# Fitting a nanobody to a Mei2-like RNA recognition motif

The surface covered by the nanobody in the models was made of helical segments and neighboring loops, with leucines, isoleucines and a tryptophan lying among mostly basic and polar side chains. It belonged to a Mei2-like C-terminal RNA recognition motif domain-containing protein from Triticeae.

Target sequence: MIRNIPNKLTRASMMKLLDDHCARVNRRRGPGAVAAAYDFLYLPMDFSSRQRCSNKGYAFVNFTTAEAARGLHYALHGRGWHRSLGSGKIINIGAAYMQGRQRLVRHFSRSTFACHTDEYLPALFSPPRDGAADPPPAEPRHLGRRVPPRATPAVQPAAPAQ

Starting nanobody (VHH), 117 residues: QVQLVESGGGLVQPGGSLRLSCAASRSISSFYEVGWYRQAPGKERESVASHFIDGTTKYADSVKGRFTISRDNAKNTVYLQMNSLKPEDTAVYYCTTGLLYSREDSWGQGTQVTVSS

In silico complex, binder last:
């Protein structure tokens, strides 16, 4: 889990961060090493604001290997965000690894989400995204179903424990 | 570390145009902000144009309508199209960029732009 995310960042921004990280790691990968890749991303959104939806300050990511998940922690944990974001938050990568793709799929596939766009649903990537631009990376396939947001804050499905 | 190399500076007459380029040593797709700053002799460095990860742009008031910033993520290159150049635009122009997850910006060595008759 990635914590302390500035609330104005989007899923697209988080995917750009993850793609860049994977591309860098994979460019330096030695012979026989498994590529760093992720196959799941969920950035929970808060719909209490009428002006703009914002994220809840955390995201769930599933890497295809534990080594890749540790690599993300090594690269990002304890770093600050770009100064133009106006955020003093410090990136916190959860020490507990994200539990495998199958558990995440089971947890979210039967859930409903109070959102107006698929961009706010949990996303799967098949094949996993490894930061390569060629071939073109997998488009997100969404889990769960949307329901219209209400004037009062909607309850989002709970994420798996870390 | 990201290395940045500016090019396209030079001498131009008032009313002329130049296109500055900034080649990055790494992918720019995750850069939260790419931008151009300039510094005239004896003056402080000032922001000219910024291009953000979400596609929005900002310009200094003195260059609005004359300058256009763009990125080409496939080529890892940032551009500044400068039109209707004035003598007041004479400066060293610096490319800058910062990753989404870093407070530290990378800066190029600069390229001289001189606008004189």
């Amino acid at each position: 889990m990635i914590r302390n995310i500035p609330n104005k960042l989007t899923r697209a921004s988080m995917m750009k961060l993850l793609d860049d990280h994977c591309a860098r790691v994979n460019r330096r990968r030695g012979p026989g090493a498994v590529a760093a890749a992720y196959d799941f991303l969920y950035l929970p959104m808060d719909f209490s604001s009428r002006q703009r939806c914002s994220n809840k300050g955390y995201a769930f990511v599933n890497f295809t290997t534990a080594e890749a998940a540790r690599g993300l922690h090594y690269a990002l944990h304890g770093r600050g965000w770009h100064r133009s974001l106006g955020s003093g938050k410090i990136i916190n990568i959860g020490a507990a690894y994200m539990q495998g793709r199958q558990r995440l799929v089971r947890h979210f596939s039967r859930s409903t989400f109070a959102c107006h766009t698929d961009e706010y649903l949990p996303a799967l990537f098949s094949p996993p995204r490894d930061g390569a631009a060629d071939p073109p990376p997998a488009e997100p396939r969404h889990l769960g179903r949307r329901v219209p947001p209400r004037a009062t804050p909607a309850v989002q499905p709970a994420a798996p424990a870390q | 570390q990201v290395q940045l190399v500016e090019s396209g500076g030079g001498l131009v007459q008032p009313g002329g145009s130049l296109r500055l380029s900034c080649a990055a040593s790494r992918s720019i797709s995750s850069f939260y902000e790419v931008g151009w700053y300039r510094q005239a002799p004896g003056k402080e460095r000032e922001s000219v144009a910024s291009h953000f990860i979400d596609g929005t742009t900002k310009y200094a008031d003195s260059v609005k309508g004359r300058f256009t910033i763009s990125r080409d993520n496939a080529k890892n290159t940032v551009y500044l199209q400068m039109n209707s150049l004035k003598p007041e635009d004479t400066a060293v122009y610096y490319c800058t960029t910062g990753l989404l997850y870093s407070r530290e910006d990378s800066w190029g060595q600069g390229t001289q732009v001189t606008v004189s008759s």

All structures and outcomes here reflect how a prediction model saw the interface, and none was measured at the bench. Numbering runs sequentially along each chain and follows no antibody scheme. Each variant was built on the running best and compared with it.

## Tyr101Phe

Tyr101Phe, in the nanobody's CDR3, was computed to be unfavorable. The change kept the ring and removed its hydroxyl. Neither the starting design nor the variant could be placed reliably on the target, so no contact explained the difference.

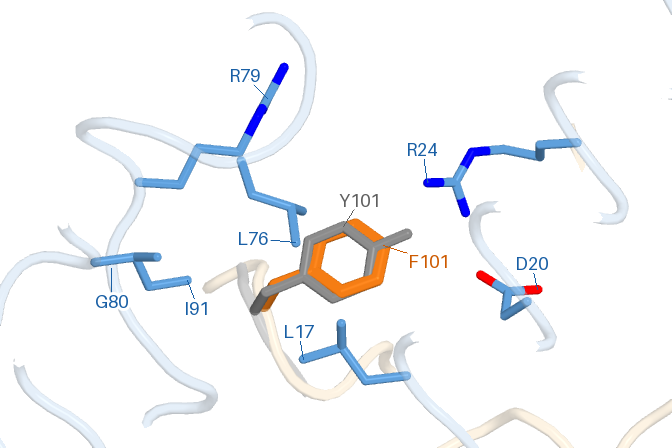
Tyr101Phe, with the old side chain in gray, the new one in orange, and target residues including Asp20, Arg24 and Leu76 in blue. Throughout, dashed lines are the polar contacts of just the one model drawn; some don't hold up in repeat predictions, and the text doesn't count them.

## Glu33Tyr and Tyr101Phe

Combining Glu33Tyr in CDR1 with Tyr101Phe gave a poorer predicted binder than the start. An aromatic ring replaced the acid at position 33, but the docking remained uncertain and offered no structural explanation.

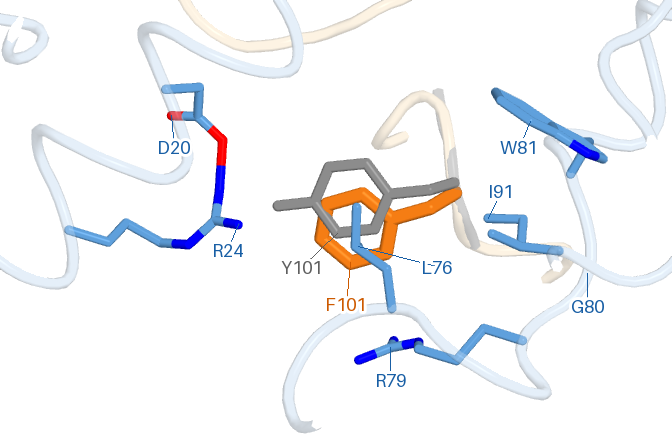
Tyr101Phe with target residues including Leu76, Arg79 and Trp81.

## Glu33Ser and Gly98Tyr

Glu33Ser in CDR1 and Gly98Tyr in CDR3 were together computed to be unfavorable. One removed a charge and the other added bulk. With no dependable model of the complex, I could not tell which mattered.

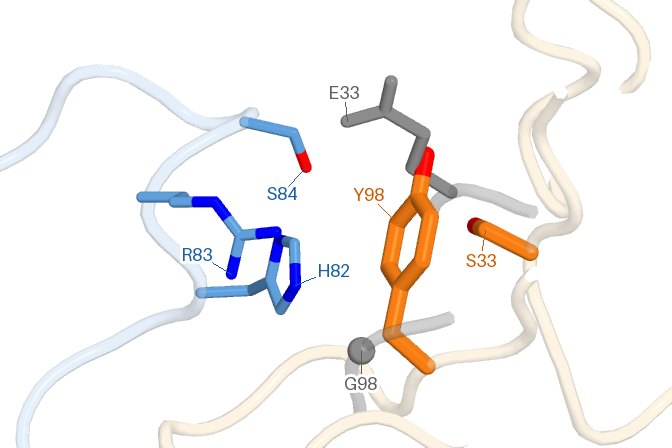
Glu33Ser and Gly98Tyr with the target's His82, Arg83 and Ser84.

## Arg103Val

Arg103Val in CDR3 made a poorer predicted binder. It exchanged a long, positive side chain for a short, branched hydrophobic one, again without a settled binding mode to interpret. The starting design remained the running best.

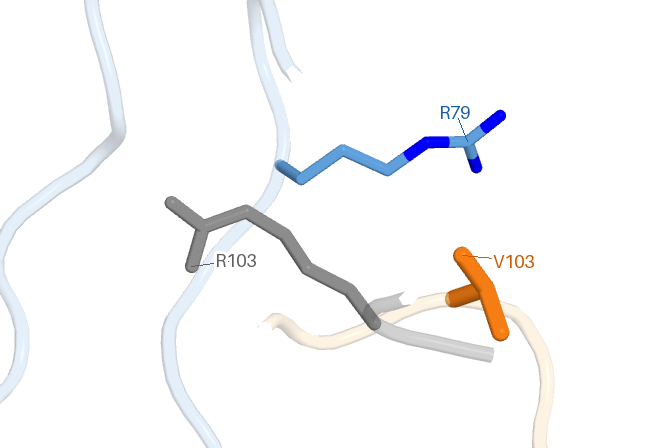
Arg103Val with the target's Arg79, the old binder superimposed on the new pose.

## Tyr32Trp

Tyr32Trp in CDR1 was computed to be favorable and became the running best. The nanobody now took a definite position on the target. Its Trp32 lay against the target's Leu9, His82 and Leu85 and hydrogen-bonded to Ser84. An indole offers a broader nonpolar face than a phenol while still carrying a hydrogen-bond donor, which plausibly suited this mixed patch and helped anchor the complex.

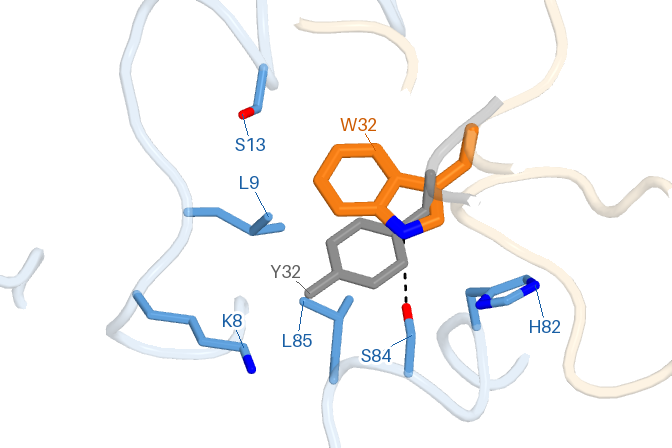
Tyr32Trp with target residues including Leu9, His82, Ser84 and Leu85.

## Tyr101Trp

Tyr101Trp in CDR3 was computed to be roughly neutral and was not kept. The tyrosine had rested against the target's Leu17, Leu76 and Arg79 and hydrogen-bonded to Asp20 and Arg24. Tryptophan preserved that packing and leaned on Asp20, but lost the hydrogen bonds. The extra surface may have just offset the missing polar contacts.

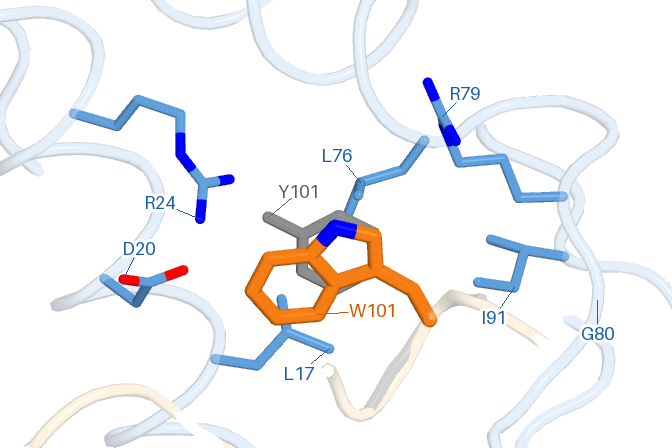
Tyr101Trp with target residues including Leu17, Asp20, Arg24 and Leu76.

## Tyr101Leu

Tyr101Leu produced a better predicted binder and was carried forward. Leucine kept the contacts with the target's Leu17, Leu76 and Arg79 and also reached Trp81 and Ile91. The hydrogen bonds to Asp20 and Arg24 disappeared, as did a salt bridge elsewhere between the nanobody's Glu33 and the target's Arg83.

I inferred that a compact, branched side chain fitted this hydrophobic patch well enough to outweigh those losses. Shape seemed to matter beyond hydrophobicity alone, since neither phenylalanine, tried on the starting design, nor tryptophan had improved on tyrosine.

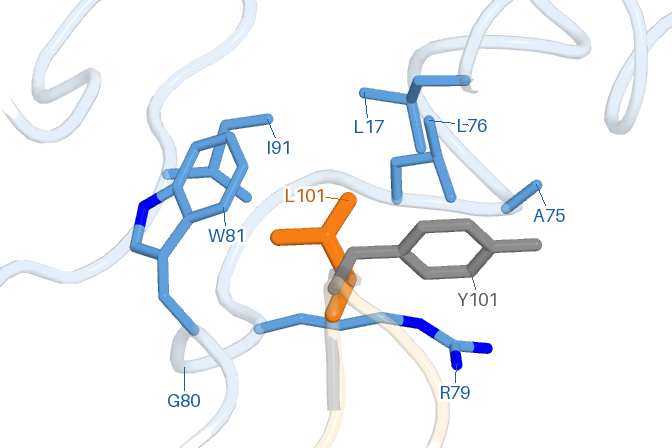
Tyr101Leu with target residues including Leu17, Leu76, Trp81 and Ile91.

## Leu100Trp and Leu101His

The adjacent CDR3 changes Leu100Trp and Leu101His were computed to be strongly unfavorable. Leu100 had sat against the target's Leu17 and Trp81, its backbone hydrogen-bonded to that of His82, while Leu101 covered the patch alongside. With both replaced, the nanobody no longer docked convincingly. Bulk at position 100, polarity at 101, or both could have been responsible.

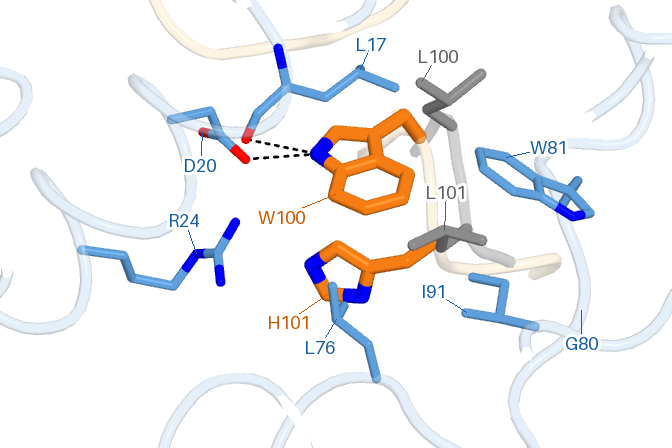
Leu100Trp and Leu101His with target residues including Leu17, Leu76 and Trp81.

## Gly98Leu

Gly98Leu in CDR3 gave a much poorer predicted binder. The glycine had only grazed the target's His82, yet replacing it left the whole placement uncertain, so direct contacts explained little. The loop may have needed glycine's small size or backbone freedom, which would also fit the earlier variant containing Gly98Tyr.

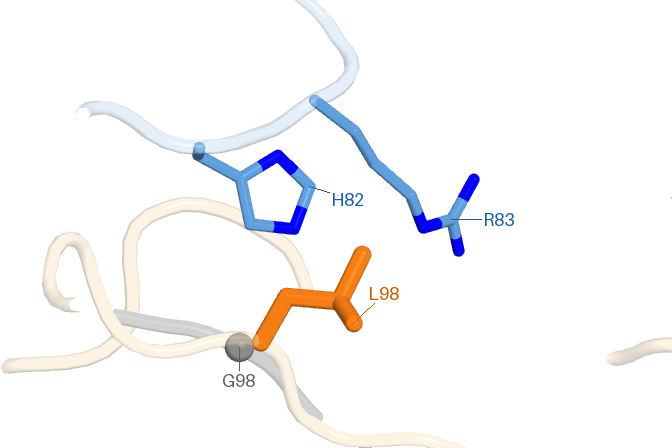
Gly98Leu with the target's His82 and Arg83, the variant superimposed on the earlier design's pose.

## Leu100Tyr and Asp105Ile

Leu100Tyr with Asp105Ile, both in CDR3, was computed to be very unfavorable. The nanobody's Asp105 had made a hydrogen bond to the target's His82 and a salt bridge to Arg83, neither of which an isoleucine side chain can form. The well-packed Leu100 also gave way to a larger ring. No reliable binding mode survived, and this variant could not separate the two effects.

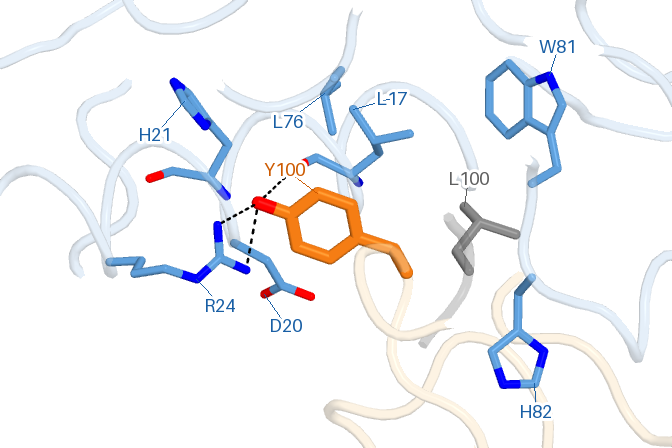
Leu100Tyr with target residues including Leu17, Trp81 and His82.

## Arg103Ser

With Arg103Ser in CDR3, the nanobody was a far poorer predicted binder. The arginine had lain along the target's Gly80 and hydrogen-bonded to the backbone of Gly88 and Lys89, whereas serine merely brushed Gly80. Although polar, it was probably too short to reach that stretch of main chain.

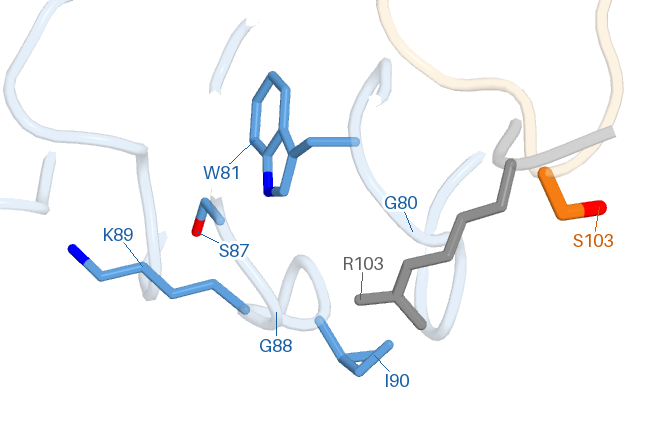
Arg103Ser with target residues including Gly80, Gly88 and Lys89.

## Ile53Ser

Ile53Ser in CDR2 was computed to be favorable and joined Trp32 and Leu101 in the running best. The isoleucine had pressed against the target's Lys16. Serine hardly touched that lysine, but the backbone of the nanobody's Ser29 gained a hydrogen bond to it. A smaller, polar neighbor may have let the lysine settle toward CDR1.

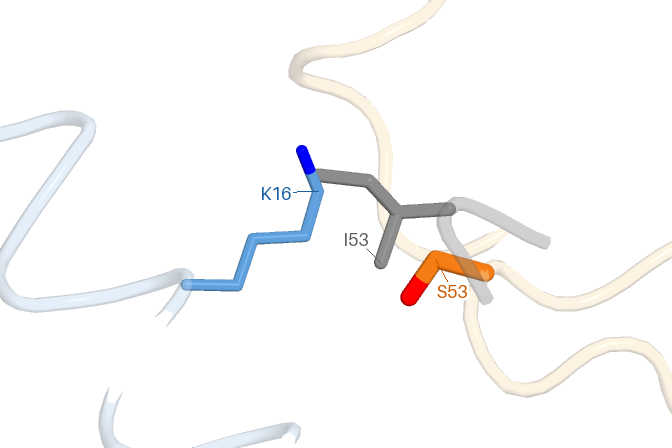
Ile53Ser with the target's Lys16.

## Ser30Glu and Glu33Tyr

Ser30Glu and Glu33Tyr, both in CDR1, yielded a better predicted binder, and both were kept. Position 30 stayed peripheral: serine had skimmed the target's Lys16 and Asp20, and glutamate skimmed Asp20 and Arg27. At position 33, tyrosine still lay against the target's His82 but lacked the glutamate's hydrogen bond to it.

These contacts did not explain the gain, and neither change could be credited alone. Glu33Tyr had also appeared in an unfavorable variant, though with another partner and before Trp32 was present.

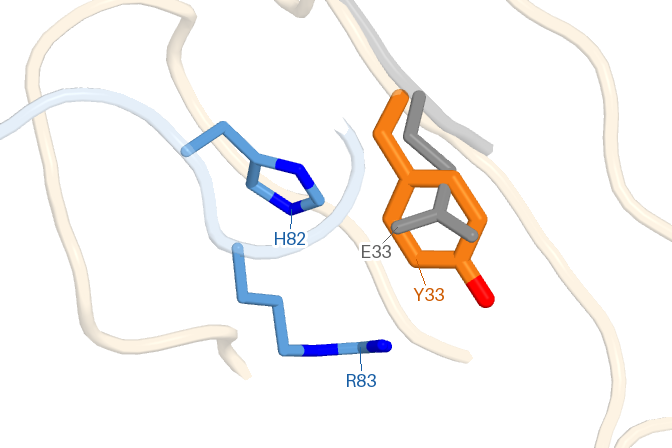
Glu33Tyr with the target's His82 and Arg83.

## Asp105Gly

Asp105Gly in CDR3 was computed to be strongly unfavorable. Glycine made no lasting contact, giving up the hydrogen bond to the target's His82 and the salt bridge to Arg83. The nanobody also lost hydrogen bonds from its framework Tyr37 to the target's Arg83 and from its Arg103 to the target's Lys89 backbone, although its Trp32 regained contact with Leu9. The aspartate seemed to organize a wider polar network, consistent with the earlier variant containing Asp105Ile.

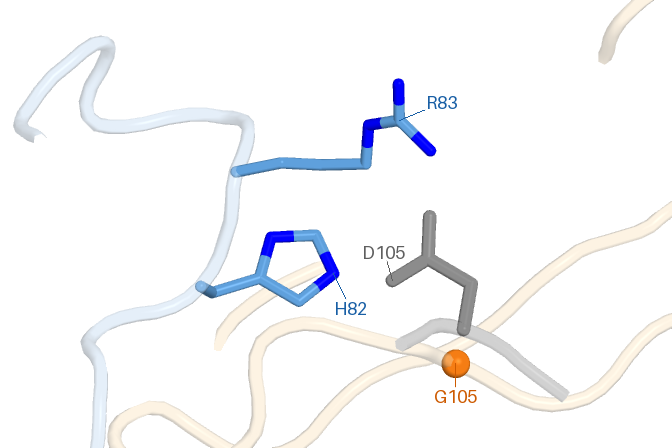
Asp105Gly with the target's His82 and Arg83.

## Ser53Asp and Arg103Pro

Ser53Asp in CDR2 with Arg103Pro in CDR3 made a poorer predicted binder. Ser53 by now rested against the target's Lys16, and aspartate turned that contact into a salt bridge. Proline, however, lost the arginine's hydrogen bonds to the target's Gly88 and Lys89 and made only glancing contact from Gly80 to Arg83. Given the other changes at 103, proline was the likelier cause, but Ser53Asp was never tested alone.

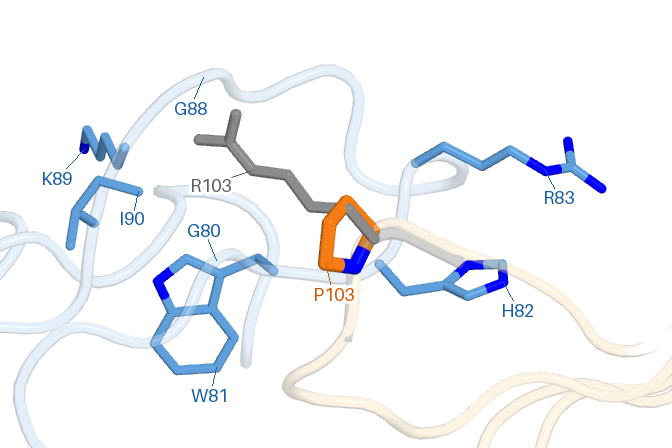
Arg103Pro with target residues including Gly80, His82, Gly88 and Lys89.

## The final design and what the target favored

The overall best carried Ser30Glu, Tyr32Trp, Glu33Tyr, Ile53Ser and Tyr101Leu. It was a far better predicted binder than the start, with a confidently modelled interface.

Final sequence: QVQLVESGGGLVQPGGSLRLSCAASRSISEFWYVGWYRQAPGKERESVASHFSDGTTKYADSVKGRFTISRDNAKNTVYLQMNSLKPEDTAVYYCTTGLLLSREDSWGQGTQVTVSS

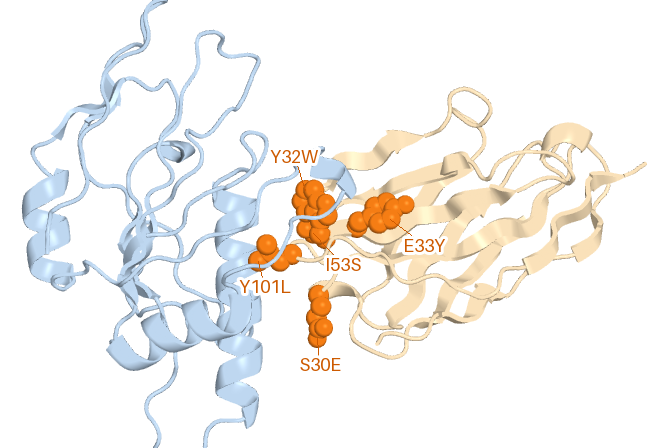
The final complex, with the target in pale blue, the nanobody in pale orange and the side chains that differ from the start as orange spheres.

The predictions favored a binder that held the target's Gly80 to Leu85 segment with hydrophobic anchors. Tryptophan at nanobody position 32 covered the target's His82 and Leu85 and bonded to Ser84, supported by Tyr33 and Phe52. Leucines at 100 and 101 fitted the patch around the target's Leu17 and Trp81, while the backbone at 100 and 102 paired with that of His82 and Gly80.

Around this core, the models preferred a long hydrogen-bond donor, arginine, at 103 and an acid, aspartate, at 105, where it engaged the target's Arg83 alongside the nanobody's Tyr37. They also favored glycine at 98 and a small polar residue at 53. They argued against adding bulk at 98, shortening 103 or removing the acid at 105, and more tentatively against aromatic rings at 100, which were only tried with other changes.